Biochemist: The target is a bacterial MazF family transcriptional regulator.

Its sequence is: MVSPAAGAVVLIPFPFSDLSQAKLRPALILADAGRGDWILCQITSKAYADPQAIPLTDSDFATGSLRVISYVRPGKLFTANRGLMVAKVGRLRVDAFKQVIEAVISIFQKSLRGM

The starting binder is: EEEIEDLYGLKISRKQYKRFGRIAYKGFKEFRKEYGVSKEFAQSFAQFIFALLILIAKDGPSALKSAKEYSRKYYKKYFPDLDDLLKFLKRLMQ

The predicted pose of the binder on its target:
Amino acid sequence: MVSPAAGAVVLIPFPFSDLSQAKLRPALILADAGRGDWILCQITSKAYADPQAIPLTDSDFATGSLRVISYVRPGKLFTANRGLMVAKVGRLRVDAFKQVIEAVISIFQKSLRGM
Amino acid sequence: EEEIEDLYGLKISRKQYKRFGRIAYKGFKEFRKEYGVSKEFAQSFAQFIFALLILIAKDGPSALKSAKEYSRKYYKKYFPDLDDLLKFLKRLMQ
Repeated sequence: MVSPAAGAVVLIPFPFSDLSQAKLRPALILADAGRGDWILCQITSKAYADPQAIPLTDSDFATGSLRVISYVRPGKLFTANRGLMVAKVGRLRVDAFKQVIEAVISIFQKSLRGM
Repeated sequence: EEEIEDLYGLKISRKQYKRFGRIAYKGFKEFRKEYGVSKEFAQSFAQFIFALLILIAKDGPSALKSAKEYSRKYYKKYFPDLDDLLKFLKRLMQ
């Protein structure tokens, strides 16, 4: 069983849109949501023309690695229970994690300022 | 996604990974058919089945403790105890 923590990168099942089967994808743990639930950020192999995507390379990891250039997408937030986390692949350096958190905060701050 | 399995040190073969995915999809269909749940709820069940199969292959019987806790939290109505869940899973694997 994975011990979740902020800054950890975990493998978690995601369904494809065609519903043919579930597949594992990496995701970044952002925060504890209580009762075994955690807030995560999607990680993809492509930026998908997302202007908010943050590239991750091996140098961004304090431990472990994704071994390929990947992108954290701060606008692709979701909640998942720790029971779905099948492996921990690494943990980001504090600076890299802070960059992602600041990007997520910026998204929310835009909504607040438009009030 | 195939590279993600190899790169992350999951000690499961590509054949096992694909088989687990097919079993999970069967779980989606059978759970909906037997209990009449929503598509979204059955998808969540399939995600759980997929994770469970991988964790059993990776960690062995110790995966069943967390599966029992997860199933009790979300699927107690359908699987009152672990044995009920495991019987259902066994049918999916046939």

All structures and binding outcomes here are computed, not measured.

What does L7F+R22K+F50P do to the binder?

Structural biologist: Predicted affinity decreases. Binder Phe50 rests against target Pro13, Ala22, Lys23 and Leu24, whereas proline reaches only Pro13 and Ala22. Proline may also strain the binder's second helix, though the accompanying changes could contribute.

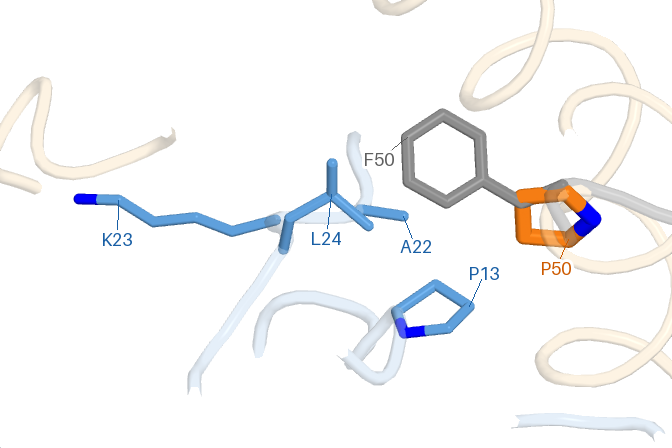
F50P beside target Pro13, Ala22, Lys23 and Leu24, with the old side chain gray, the new one orange and target residues blue. In every panel, a dashed line is a polar contact in that particular model; only those that persist from model to model count as bonds in the text.

Biochemist: What about Y17G+Q43S+Y74H?

Structural biologist: The predicted effect is strongly negative. The binder gives up hydrogen bonds from Tyr17 to the target's Leu24 backbone and from Tyr74 to target Asp37 and Asn81, along with Gln43's packing against target Leu19. The smaller replacements probably cannot span those gaps.

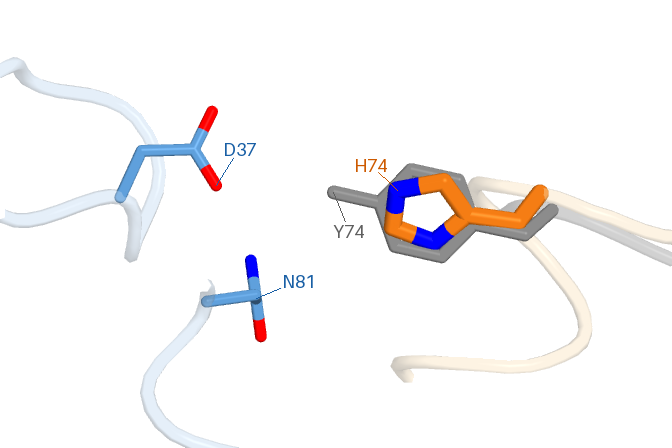
Y74H with target Asp37 and Asn81.

Biochemist: And Y8F+R22V+A51L?

Structural biologist: This mutant is expected to reduce affinity greatly. In the parent sequence, Tyr8 meets target Leu11, Leu66 and Val89, and Ala51 sits against target Pro13 and Leu84. Leucine might crowd that spot, but the mutant cannot be placed reliably, so this is conjecture.

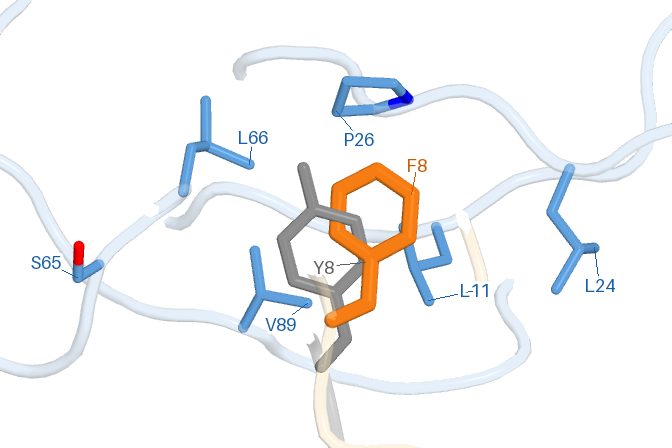
Y8F near target Leu11, Pro26, Leu66 and Val89.

Biochemist: How does L7Y+F48V+D59L fare?

Structural biologist: Predicted affinity decreases sharply. The binder's Tyr7 adds contact with target Val68, and its Val48 with target Leu84, while binder Leu10 leaves target Leu11. These contacts do not explain so large a drop.

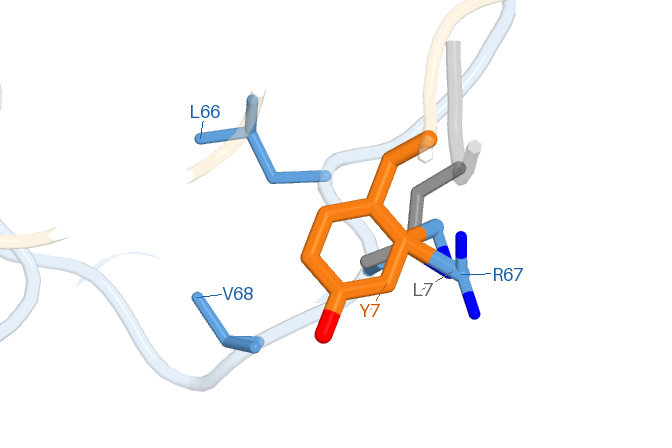
L7Y beside target Leu66, Arg67 and Val68.

Biochemist: What happens with Y8F+F48N+F50L?

Structural biologist: It is predicted to destabilize the complex. The binder shifts, with position 50 losing target Lys23 and Leu24, and loop positions 8 and 10 losing target Leu11. The original aromatic side chains may help seat the binder.

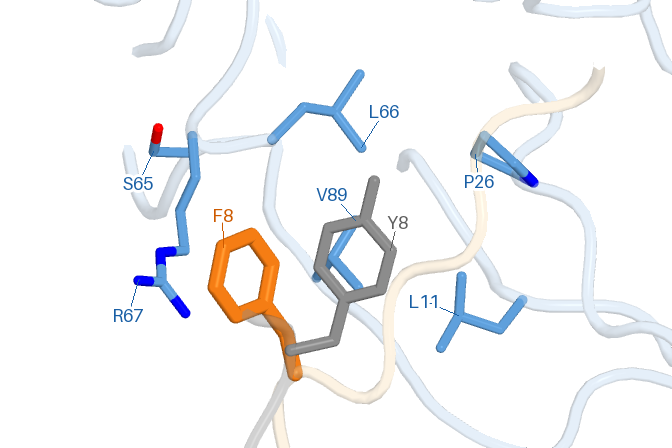
Y8F with target Leu11, Leu66, Arg67 and Val89.

Biochemist: And Y17H+A51S+Y70F?

Structural biologist: That combination is predicted to be very harmful, with little explanation in the contacts. The binder's His17 and Phe70 keep their predecessors' partners. Its Ser51 gains a hydrogen bond to the target's Leu84 backbone but loses target Pro13, so a hydroxyl may suit this nonpolar spot poorly.

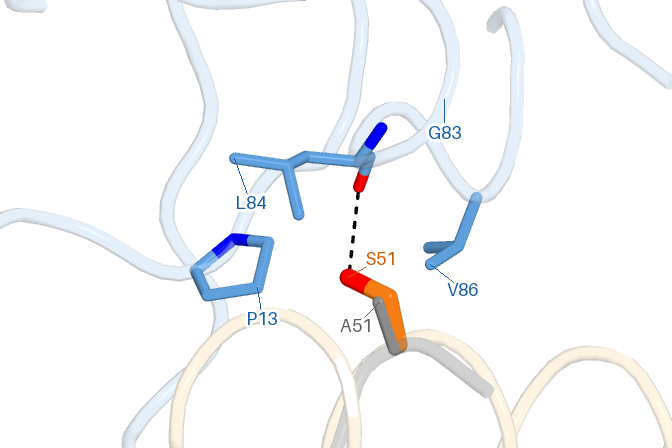
A51S among target Pro13, Gly83, Leu84 and Val86.

Biochemist: What about L7I+K39R+I54Q?

Structural biologist: Predicted affinity decreases steeply, and no dependable bound arrangement emerges. Ile54, on the binder's second helix, normally lies against target Leu24 and Val86. Polar glutamine plausibly fits that greasy surface badly, though it is not tested alone.

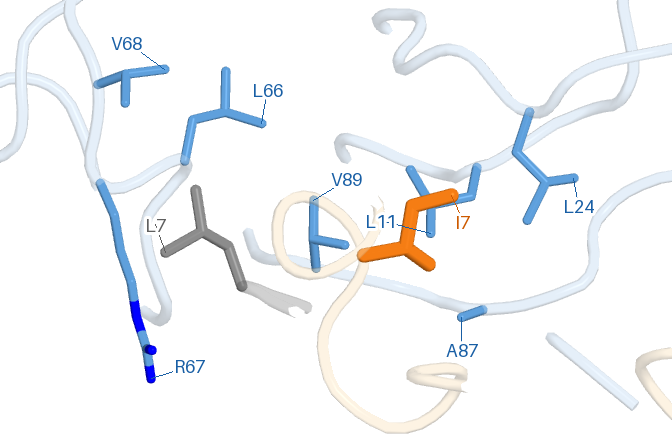
L7I overlaid on the parent sequence's pose, near target Leu66, Arg67 and Val68.

Biochemist: How about Y25K+Q47M+L55K?

Structural biologist: Predicted affinity increases, and this becomes the parent sequence. On the binder's second helix, Met47 trades glutamine's hydrogen bond to the target's Pro13 backbone for broader packing across target Pro13, Phe14, Pro15 and Ala22. A flexible, nonpolar chain seems well suited there.

Binder Lys55 retains target Val86 and adds a hydrogen bond to the target's Gly83 backbone, while binder Lys25 keeps target Ser20 but loses Leu19. No single change can take the credit.

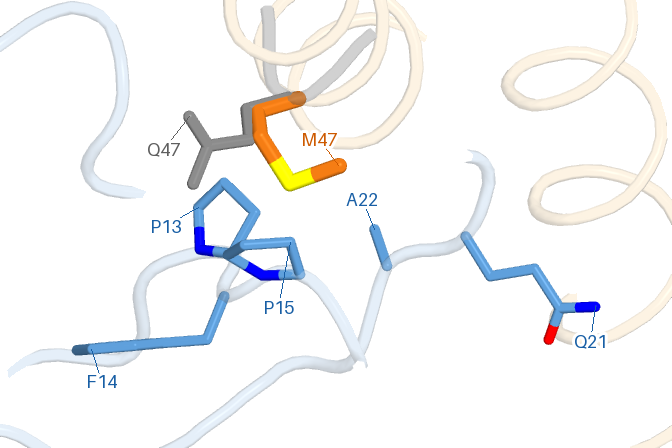
Q47M against target Pro13, Phe14, Pro15 and Ala22.

Biochemist: What does D6K+L7K+I54L do?

Structural biologist: It is predicted to be harmless but no improvement, so the parent sequence stays. Binder Leu54 covers target Leu24 and Val86 just as isoleucine does, suggesting that either hydrophobic shape serves. In the binder's loop, Lys7 picks up target Val68.

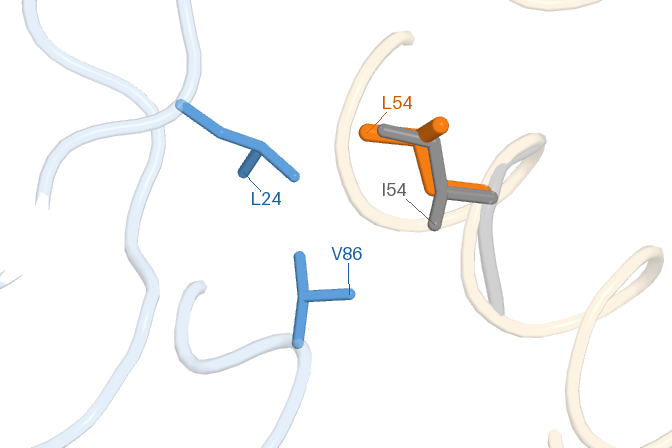
I54L with target Leu24 and Val86.

Biochemist: And L7D+M47E+K58F?

Structural biologist: The predicted effect is strongly negative. Binder Asp7 forms a salt bridge with target Arg67, but binder Glu47 keeps only target Pro13 from methionine's patch. Putting a charge on that nonpolar surface is probably costly.

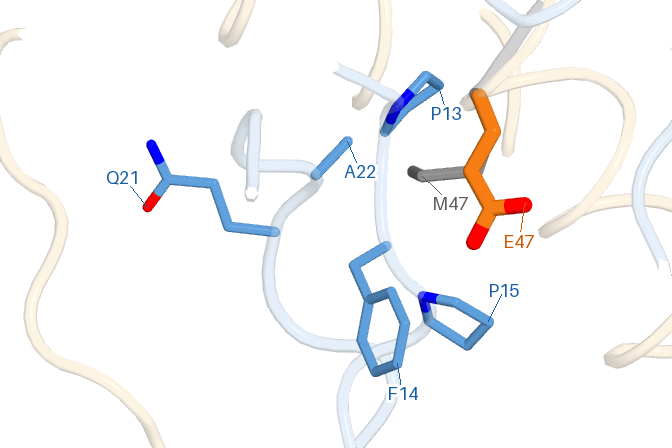
M47E near target Pro13, Phe14, Pro15 and Ala22.

Biochemist: What comes of Q43G+F50W+K73Y?

Structural biologist: It is expected to reduce affinity. Glycine removes binder Gln43's packing against target Pro15 and Leu19, the bulkier Trp50 loses target Leu24, and Tyr73 lacks lysine's hydrogen bond to the target's Arg35 backbone. Any of these losses could matter.

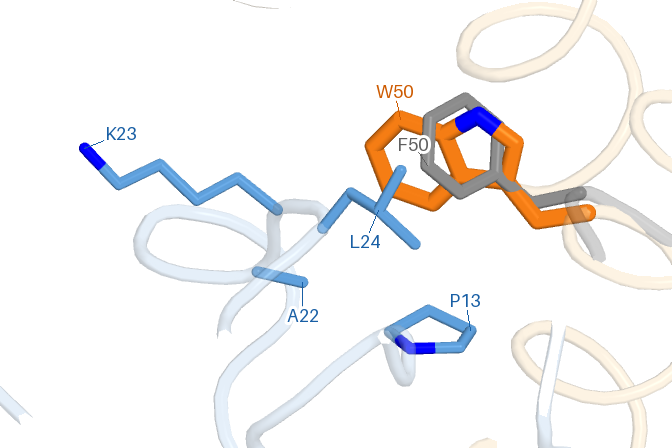
F50W beside target Pro13, Ala22, Lys23 and Leu24.

Biochemist: How does K25S+F50V+K55I compare?

Structural biologist: It is predicted to destabilize the complex severely. Binder Val50 touches target Pro13 and Ala22 but seems too short for Lys23 and Leu24. Binder Ile55 still meets target Val86, yet its side chain cannot donate lysine's hydrogen bond to target Gly83.

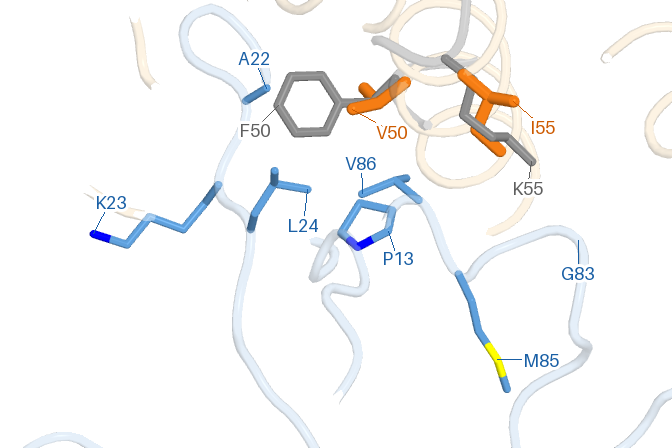
F50V+K55I with target Ala22, Lys23, Leu24, Gly83 and Val86.

Biochemist: And L7W+K25L+F50W?

Structural biologist: Predicted affinity decreases greatly. Binder Trp50 gains target Pro13 but again misses Leu24, and binder Leu25 moves from target Ser20 to Leu19. The binder's Trp7 finds no lasting partner, so extra bulk apparently does not ensure a better fit.

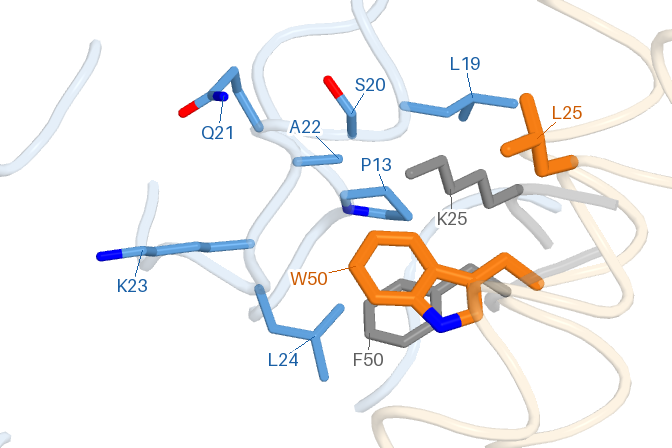
F50W+K25L near target Pro13, Leu19, Ser20, Lys23 and Leu24.

Biochemist: What about Y8F+I54Q+K58H?

Structural biologist: This mutant is predicted to be very harmful. Its placement is too uncertain to read new contacts. The changes strip the hydroxyl from binder Tyr8, which adjoins target Leu11 and Pro26, and again make binder position 54 polar. Either may contribute.

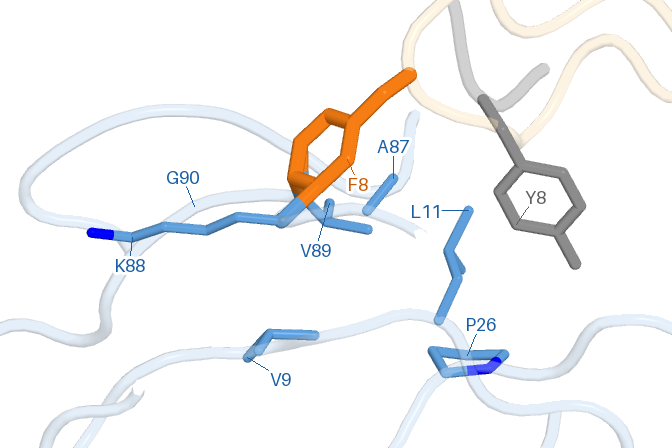
Y8F among target Leu11, Pro26, Ala87 and Val89.

Biochemist: What happens with E2D+F28Y+K58L?

Structural biologist: It is expected to enhance affinity, and it becomes the parent sequence. On the binder's first helix, Phe28 contacts target Ser20, whereas Tyr28 also reaches Leu19. That wider coverage may explain the gain, since binder Asp2 has no stable partner and binder Leu58 only grazes target Val86, but the changes are not separated.

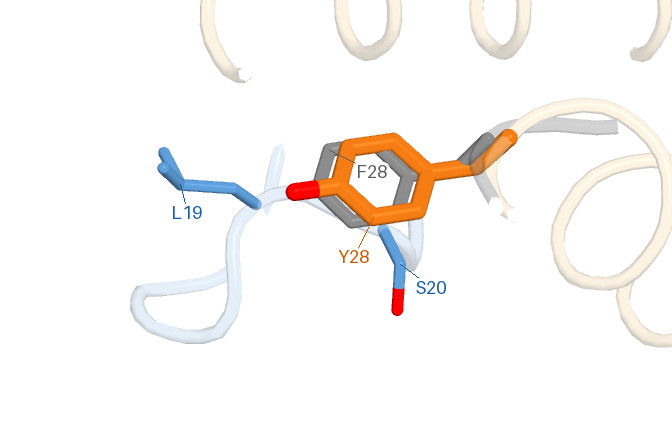
F28Y beside target Leu19 and Ser20.

Biochemist: And Y28N+M47Y+E69W?

Structural biologist: The predicted effect is strongly negative. Binder Asn28 loses target Ser20, while binder Tyr47 exchanges target Pro15 and Ala22 for Phe16 and Leu19. A rigid ring may follow this surface less well than methionine. Binder Trp69 makes no consistent contact.

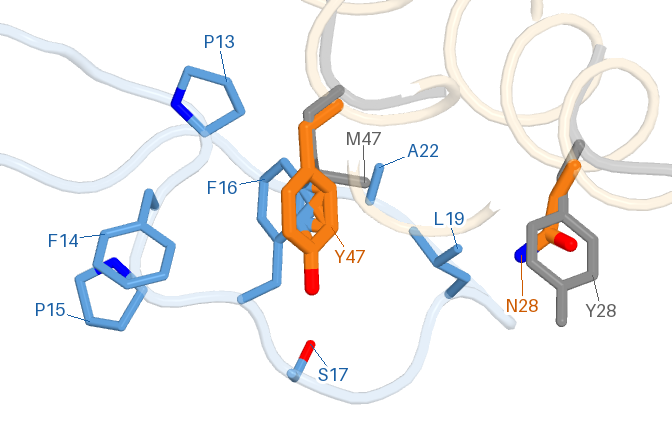
M47Y+Y28N with target Pro13, Phe14, Pro15, Phe16, Leu19 and Ala22.

Biochemist: Which design comes out best overall?

Structural biologist: The one carrying Y25K+Q47M+L55K and E2D+F28Y+K58L, with higher predicted affinity than the start and a confidently modelled interface.

Its sequence is: EDEIEDLYGLKISRKQYKRFGRIAKKGYKEFRKEYGVSKEFAQSFAMFIFALLIKIALDGPSALKSAKEYSRKYYKKYFPDLDDLLKFLKRLMQ

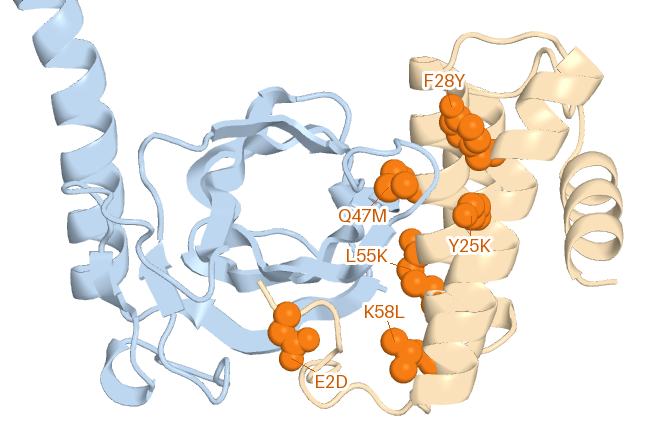
The whole final complex, with the target pale blue, the binder pale orange and side chains that differ from the start as orange spheres.

Biochemist: So what does this target want from a binder?

Structural biologist: The predictions favor a nonpolar face on the binder's second helix: flexible Met47 over target Pro13 to Pro15, Phe50 along target Ala22 to Leu24, small Ala51 against target Pro13 and Leu84, and isoleucine or leucine at 54 against target Leu24 and Val86.

Around that face, they favor binder Tyr8 by target Leu11 and binder Tyr28 by target Leu19 and Ser20, with the binder's Tyr17, Gln43, Lys55 and Lys73 hydrogen bonding to the target's backbone.

They disfavor mutants with glutamate or tyrosine at binder position 47, smaller residues or tryptophan at 50, leucine or serine at 51, glutamine at 54, or phenylalanine at 8. Because every mutant combines changes, each of these preferences remains an inference.